# Designing an antibody Fv against a HypC/HybG/HupF family chaperone

A protein surface built largely from β-strands poses a mixed chemical problem. Greasy side chains lie beside charged ones and exposed backbone, and a binder that covers them must replace the hydrogen bonds they made with water. The target here was such a surface, on a HypC/HybG/HupF family hydrogenase formation chaperone from Spartinivicinus. All structures and outcomes were computed, with each verdict resting on a predicted interface and none on an experiment.

Target sequence: MCLGIPAKIIAITDLANSLALAETAGVQRQVSVAMLTLKGKTIESLVGEWVLLHVGFAMALINQEEADRALDLLAQMDPDSQ

Starting antibody: VH: QVQLQESGPGLVKPSETLSLTCTVSGGSISNAKAQWGWIRQPPGKGLEWIGSIYASGSTYYNPSLKSRVTISVDTSKNQFSLKMNSMTAADTAVYYCARAQIYIDKEKWGQVTPAIAYWGQGTLVTVSS VL: QSALTQPPSVSGAPGQRVAISCTGSSAFSLGDSAVHWYQQLPRTAPKLLIYGNSNRPSGVPDRFSGSQSGTSASLVITGLQPEDEADYFCQSRDSSVGARVFGTGTKVTVL

Modelled complex:
């Protein structure tokens, strides 16, 4: 099982180096999208898409249902969610 | 050099909507690493962040103002704008438009915190009948 | 509304050292995000002075320095000059609500 943090891509910050701005629960991070398979789409088309992050890398595109489930798991791990 | 200039009315009646525009020169509003923002300062008081927008369209608002604030970008005019509904005397302030640069904190897994590197000169908006 | 608390004023003679603290509240911890500092000269717009806790933009003298420990941030001015008389504001992010928050401001007076 691959443990990842769900994040929404909100901007492409460096097209040449495949860097994007991603957001999880209000926290923004710069991440690499170089590992994603785009199947002929441009990197710019990732804005608005959900990904799973692992150590600063987007490892997979996920759909909204997968993102919601991952966010629910993240919320259960937060000490303040009790 | 990037320069920012606020434009709009200096006087707004209570309950009316404030509409301000910031014109960006010396640089492109479509810069993917820039965050465009509005900050205000009541006379003799401190600074209050109103909201920000990335060129991609993602918006962020001060929770205390969110219900009455809209920020938008017009890339064809190299401008961004602020609309603030239901103005009251408490909203009298100098309004600044601004460009923030992304600061990336590698010690916190690439967390981004924008730093406001460019400020407009500010425009006084008075709310009075 | 979350706030970052600063002393209302500090003062020093020319050449002296002054320090300005910036502390969060119980609902807001400074350890969550980087702190930026702004200088505002009378009747002018603010200017970025320190970013990312301790980095100086080009053109800012090295007598300005910033630091952060987990509960507070500090701006230090050494070799205080008459032109340093201004208001100084810290800024950080309140991660609990996603808001950008400015400190209450500190007036530096040069005696």

Antibody residues are marked HC (heavy chain) or LC (light chain) and numbered sequentially along each chain; unmarked residues belong to the target. Each round was compared with the parent sequence, the best design up to that point.

Round 1. HC p.Ala32Ile + HC p.Val112Leu enlarged two nonpolar side chains. In CDR-H1, HC Ala32 had grazed Ile12 and Thr13. In CDR-H3, HC Val112 had rested against Leu21, Gln28 and Arg29, pairing its backbone with that of Gln28. The variant ranked worse and had no reliable pose. Leucine may have crowded a snug site, although the swaps were not separated.

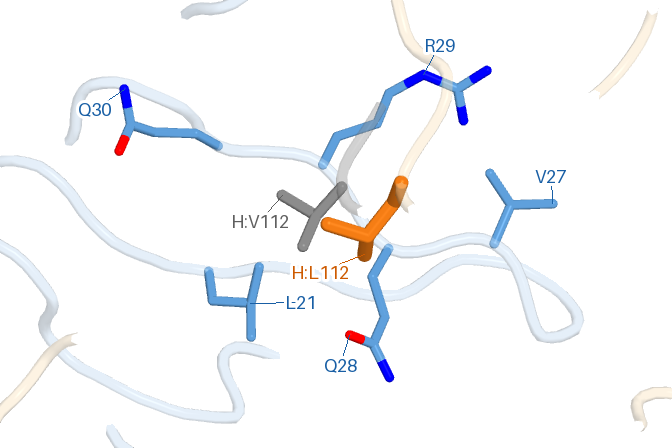
HC p.Val112Leu overlaid on the parent's pose beside Leu21 and Val27 to Gln30, with the old side chain gray, the new one orange and target residues blue. Dashes in these pictures mark polar contacts in a single prediction; the text counts only contacts that most of the models share.

Round 2. In HC p.Gly110Asn + LC p.Pro57His, the CDR-H3 glycine had shared a backbone hydrogen bond with Gln30, while the CDR-L2 proline had no lasting contact. Predicted affinity was essentially unchanged, and the parent stayed. The pose shifted: HC Asn110 only brushed Gln28, HC Tyr54 lost Gln28, and CDR-H1 engaged Ile12. Gains and losses perhaps cancelled.

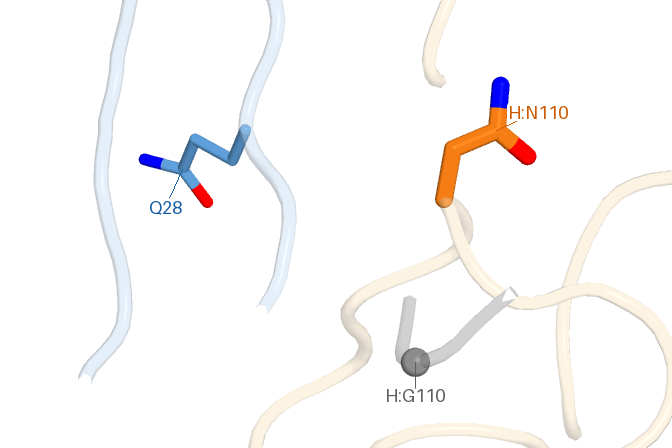
HC p.Gly110Asn near Gln28, with the parent overlaid on the new pose.

Round 3. HC p.Ile102Tyr + HC p.Lys108Glu altered CDR-H3 residues that had lightly touched Thr13 and Arg29, respectively. The design came out behind in the prediction. No dependable pose emerged, so neither the larger ring nor the reversed charge could be singled out.

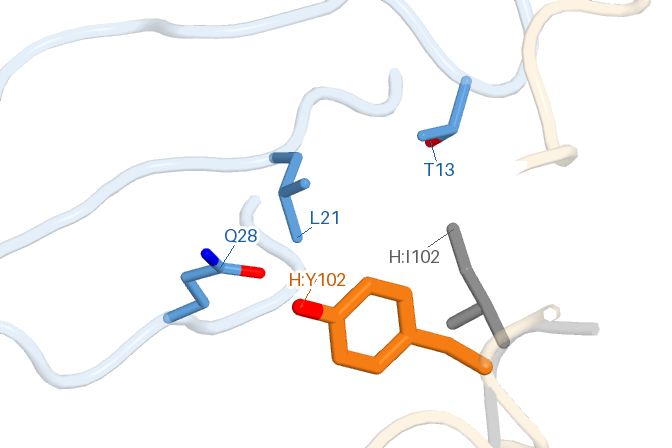
HC p.Ile102Tyr overlaid on the parent's pose near Thr13, Leu21 and Gln28.

Round 4. HC p.Ile104Val + HC p.Trp109Gly trimmed CDR-H3, where the isoleucine had lain against Gln30 and the tryptophan had skimmed Arg29. The pair was predicted to improve binding and became the parent sequence. HC Val104 kept the Gln30 contact, and the backbone of HC Gly109 hydrogen-bonded to Arg29. Less bulk may have let the loop settle against the strand.

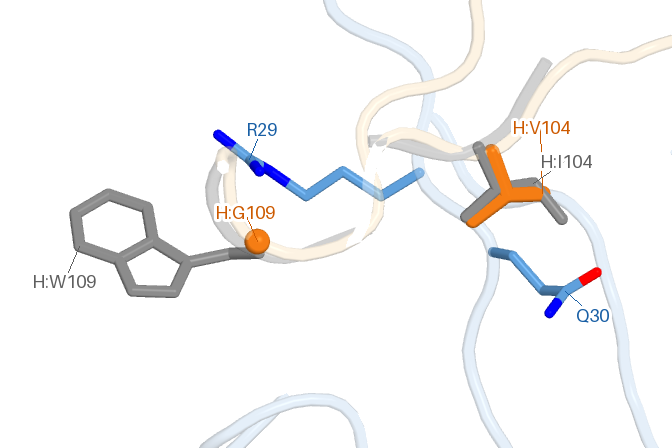
HC p.Trp109Gly + HC p.Ile104Val beside Arg29 and Gln30.

Round 5. HC p.Val112Phe + LC p.Arg93Ser replaced the valine nestled against Leu21 and Gln28 to Gln30, and a CDR-L3 arginine hydrogen-bonded to the Gly26 backbone. Predicted affinity decreased, and the pose was uncertain. As in round 1, a larger residue at HC 112 may not have fitted, but serine's shorter reach was an equally plausible cause.

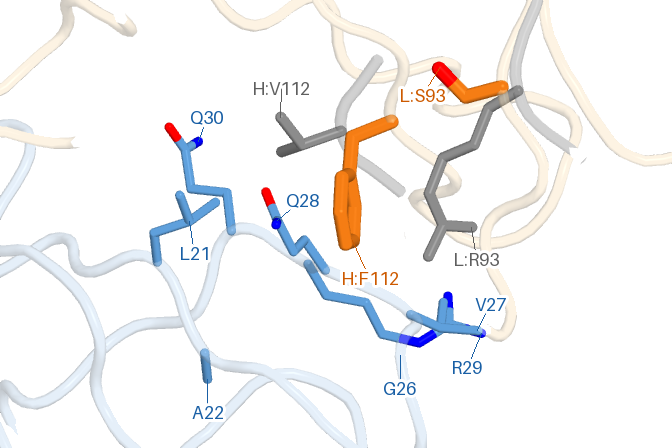
HC p.Val112Phe + LC p.Arg93Ser overlaid on the parent's pose near Leu21, Ala22 and Gly26 to Gln30.

Round 6. HC p.Tyr60Asn + HC p.Gly109Trp removed a CDR-H2 tyrosine that had leaned on Glu23 and hydrogen-bonded to both Glu23 and Gln28. It also restored tryptophan where the glycine backbone had met Arg29. The variant ranked far worse, with no credible pose. Asparagine probably could not span the distance covered by tyrosine, and the tryptophan may have added to the loss.

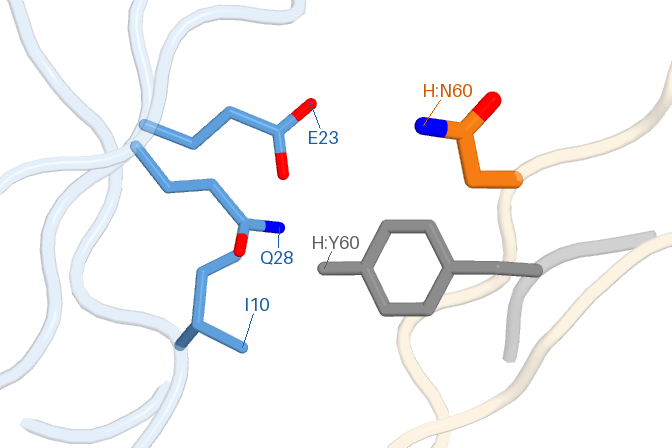
HC p.Tyr60Asn with Ile10, Glu23 and Gln28.

Round 7. LC p.Gly98Arg placed a long, positive side chain at a CDR-L3 position with no stable target contact. The design ranked about level with the parent and was not retained. The arginine lay against Gly26, a contact that apparently added little.

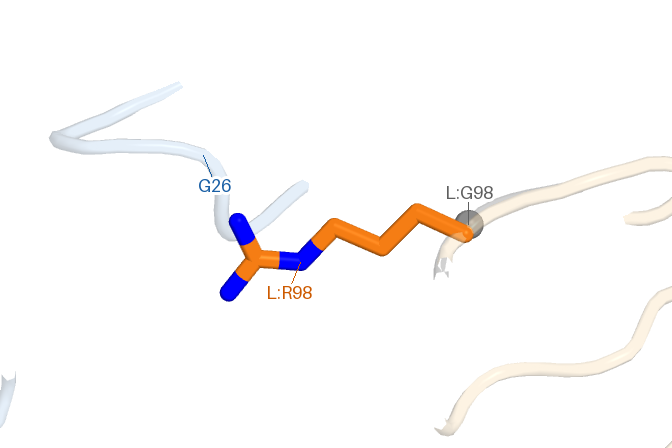
LC p.Gly98Arg beside Gly26, with the parent overlaid on the new pose.

Round 8. HC p.Lys33Tyr + HC p.Tyr60Asn changed a CDR-H1 lysine resting on Thr13 and the tyrosine bonded to Glu23 and Gln28. The swaps were predicted to weaken binding, and no pose could be trusted. Sharing HC Asn60 with round 6 pointed toward the missing tyrosine, without clearing the new ring at HC 33.

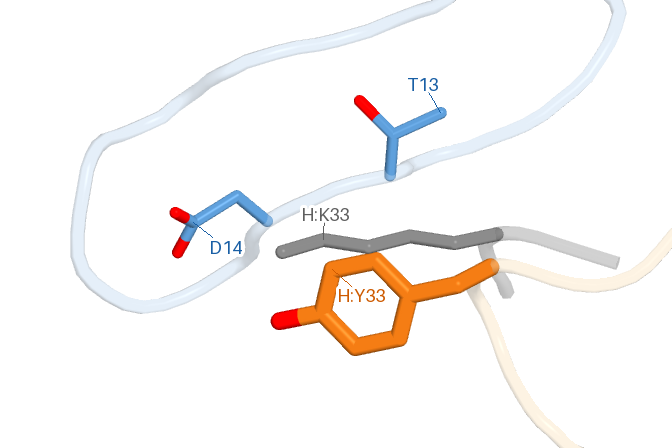
HC p.Lys33Tyr overlaid on the parent's pose near Thr13 and Asp14.

Round 9. HC p.Ala32Leu + HC p.Ser58Thr enlarged an alanine lying against Thr13 and a CDR-H2 serine in slight contact with Ile10. Predicted affinity increased, and both swaps were carried forward. HC Leu32 reached Leu15 as well as Thr13, while HC Tyr54 gained Ala11. HC Thr58 packed against Ile10 and hydrogen-bonded to its backbone. Threonine's methyl and hydroxyl seemed suited to a strand offering both nonpolar surface and free backbone, though either swap could have driven the gain.

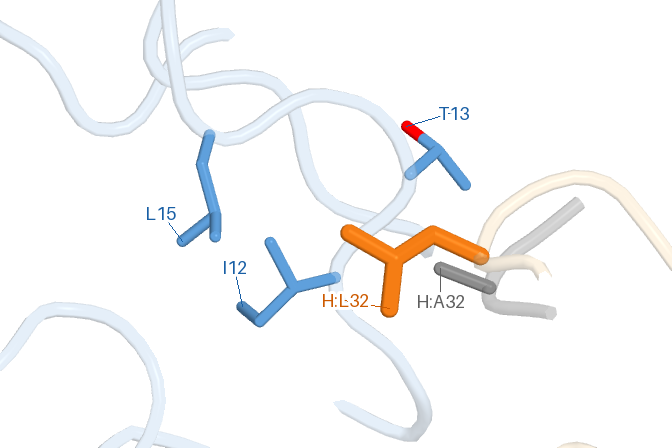
HC p.Ala32Leu beside Ile12, Thr13 and Leu15.

Round 10. HC p.Gly109Glu + HC p.Gly110Lys put charges on adjacent glycines. The first now only grazed Arg29, and the second paired with the Gln30 backbone. This was predicted to impair binding. HC Glu109 found no lasting partner, and HC Lys110 merely brushed Arg29 and Gln30, without the backbone bond. That bond had also vanished in round 2, where new contacts may have compensated.

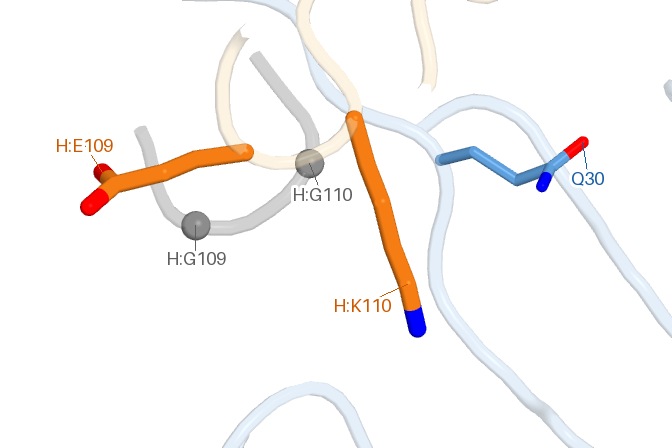
HC p.Gly110Lys + HC p.Gly109Glu near Gln30.

Round 11. HC p.Lys33Ser shortened a residue that, in this parent, hydrogen-bonded to the Thr13 backbone. The single swap came out ahead in the prediction and was kept. The serine bonded to the Ile12 backbone instead, and LC Ser95 came to rest on Val27. A short hydroxyl-bearing side chain probably let CDR-H1 sit closer to the strand than a long, flexible lysine had.

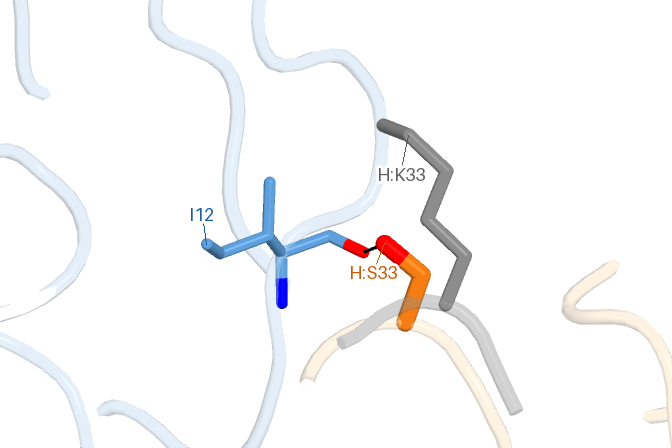
HC p.Lys33Ser beside Ile12, with the parent overlaid on the new pose.

Round 12. HC p.Leu32Thr + HC p.Tyr60His replaced the tyrosine at Glu23 and Gln28, together with a leucine that now paired with the Ile12 backbone and packed against Ile12, Glu44 and Val47. The variant ranked worse. HC Thr32 kept the backbone bond but packed only against Val47, and HC His60 bonded to Glu23 alone. CDR-H3 also lost its backbone hydrogen bonds to Gln28, Arg29 and Gln30, suggesting that the smaller side chains had loosened the wider interface.

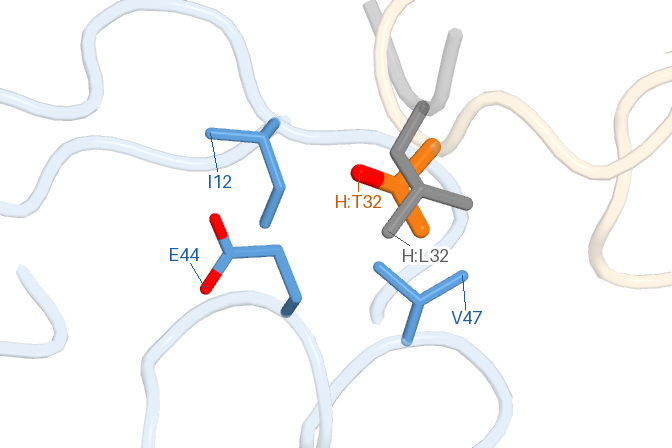
HC p.Leu32Thr with Ile12, Glu44 and Val47.

Round 13. LC p.Ser33Gln + LC p.Gly98Arg changed positions in CDR-L1 and CDR-L3, neither in regular contact with the target. The combination was predicted to strengthen binding and became the parent sequence. LC Gln33 stayed out of contact, but LC Arg98 lay against Gly26 and formed a salt bridge with Glu23. LC Arg93 bridged to Glu23 too, and HC Val104 gained Thr13. Charge pairing was a likely contributor. Since the arginine alone had been neutral in round 7, it may have needed the glutamine or the intervening HC swaps.

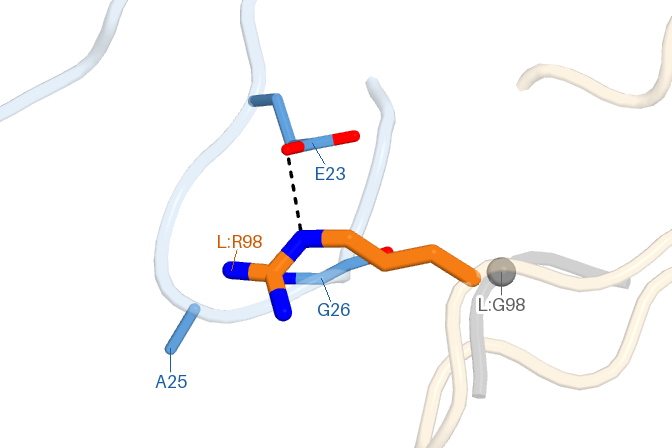
LC p.Gly98Arg with Glu23, Ala25 and Gly26.

Round 14. HC p.Glu107Asp + HC p.Ile116Phe altered CDR-H3 residues that had no persistent contact with the target. Predicted affinity fell. Neither new residue engaged the target, yet HC Val104 lost Thr13, HC Lys108 lost its bond to Arg29, and HC Val112 stopped packing against Gln28, although HC Gln111 gained Val27. An indirect change in loop shape seemed likely.

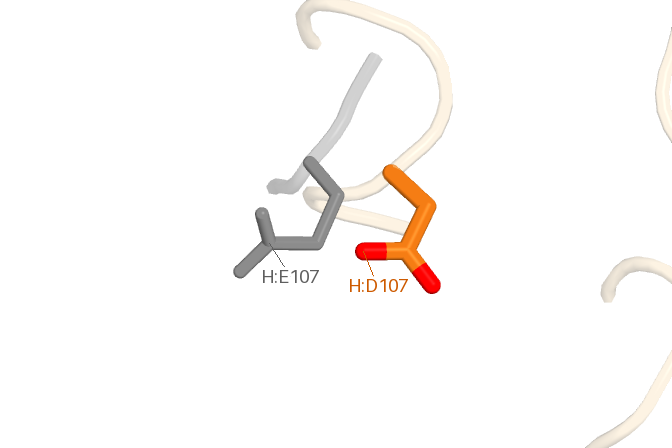
HC p.Glu107Asp, with no target residue near enough to draw.

Round 15. HC p.Ile29Val + HC p.Glu107Asp shortened a CDR-H1 residue and a CDR-H3 residue, neither steadily touching the target. The prediction was about even, so the parent stood. Both positions remained out of contact. The tolerance of aspartate here made phenylalanine the likelier cause of the loss in round 14.

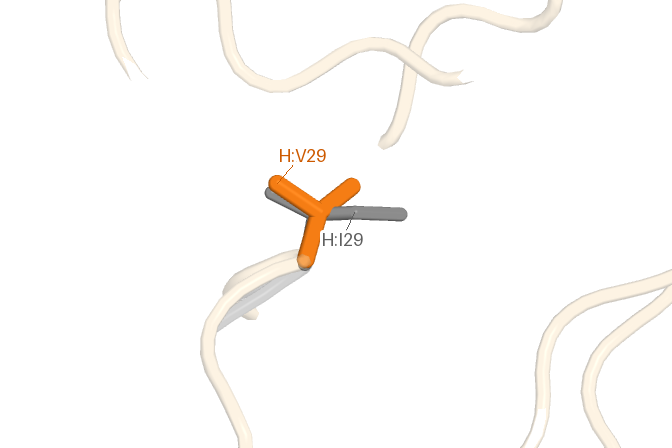
HC p.Ile29Val, with no target residue within drawing range.

Round 16. HC p.Ile102Leu + HC p.Ala115Ser changed an isoleucine now seated against Thr13 and Leu21, and a CDR-H3 alanine that made no stable contact. Predicted binding held roughly steady, and the swaps were set aside. HC Leu102 kept Leu21 but lost Thr13, HC Ser115 found no partner, and HC Val112 gained Gln30. The similarly sized leucine apparently served about as well.

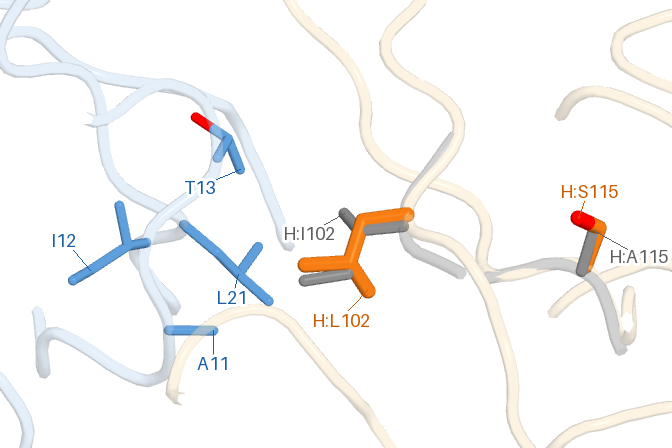
HC p.Ile102Leu + HC p.Ala115Ser with Ala11, Ile12, Thr13 and Leu21.

Round 17. HC p.Tyr60Gly + LC p.Arg93Ile replaced two partners of Glu23. The tyrosine had also bonded to Gln28, while the arginine had lain against Gln28 and bonded to the Gly26 backbone. The design came out far behind in the prediction. Neither replacement held the target, and the CDR-H3 backbone bonds to Gln28 and Arg29 disappeared. New contacts from HC Tyr54 and HC Ser56 evidently could not make up for dismantling this polar network.

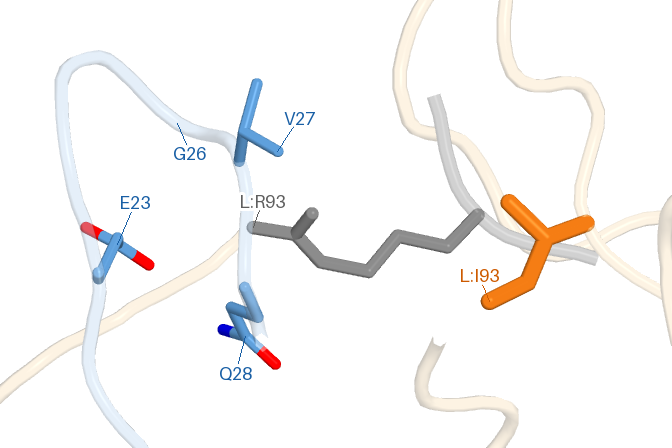
LC p.Arg93Ile with Glu23, Gly26, Val27 and Gln28.

The best design was that of round 13, which ranked far better than the start and had a confidently predicted interface. It carried HC p.Ala32Leu + HC p.Lys33Ser + HC p.Ser58Thr + HC p.Ile104Val + HC p.Trp109Gly + LC p.Ser33Gln + LC p.Gly98Arg.

Final antibody: VH: QVQLQESGPGLVKPSETLSLTCTVSGGSISNLSAQWGWIRQPPGKGLEWIGSIYASGTTYYNPSLKSRVTISVDTSKNQFSLKMNSMTAADTAVYYCARAQIYVDKEKGGQVTPAIAYWGQGTLVTVSS VL: QSALTQPPSVSGAPGQRVAISCTGSSAFSLGDQAVHWYQQLPRTAPKLLIYGNSNRPSGVPDRFSGSQSGTSASLVITGLQPEDEADYFCQSRDSSVRARVFGTGTKVTVL

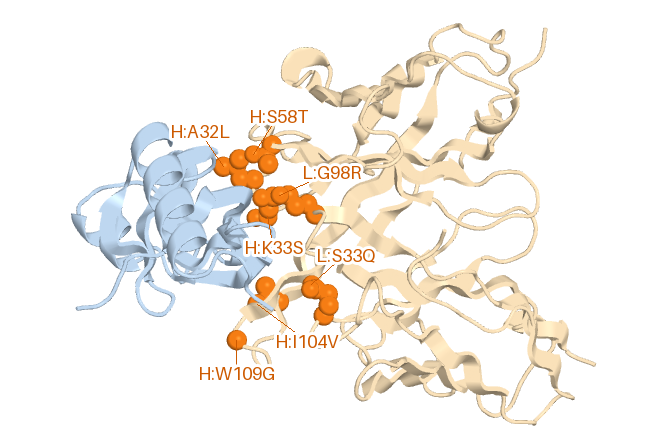
The whole final complex, with the target pale blue, the antibody pale orange and side chains that differ from the start as orange spheres.

For this target, the predictions favored attention to three regions. Around Glu23 and Gln28, they favored long polar side chains: tyrosine at HC 60 to hydrogen-bond to both, and arginines at LC 93 and LC 98 to pair with the glutamate. Along Ile10 to Thr13, they favored small hydroxyl-bearing residues at HC 33 and HC 58, the ring of HC Tyr54 against Ile10 and Ala11, and leucine at HC 32 reaching toward Val47. Along Gln28 to Gln30, they favored a CDR-H3 able to hydrogen-bond through its backbone, with glycines at HC 109 and HC 110, valines at HC 104 and HC 112, and isoleucine or leucine at HC 102 covering nearby Leu21.

The predictions disfavored replacing HC Tyr60 or LC Arg93, enlarging HC Val112, charging both glycines, and introducing aromatic bulk at HC 33, HC 102 or HC 116. Each of these cautions came from paired swaps, so they were inferences about individual positions rather than isolated effects.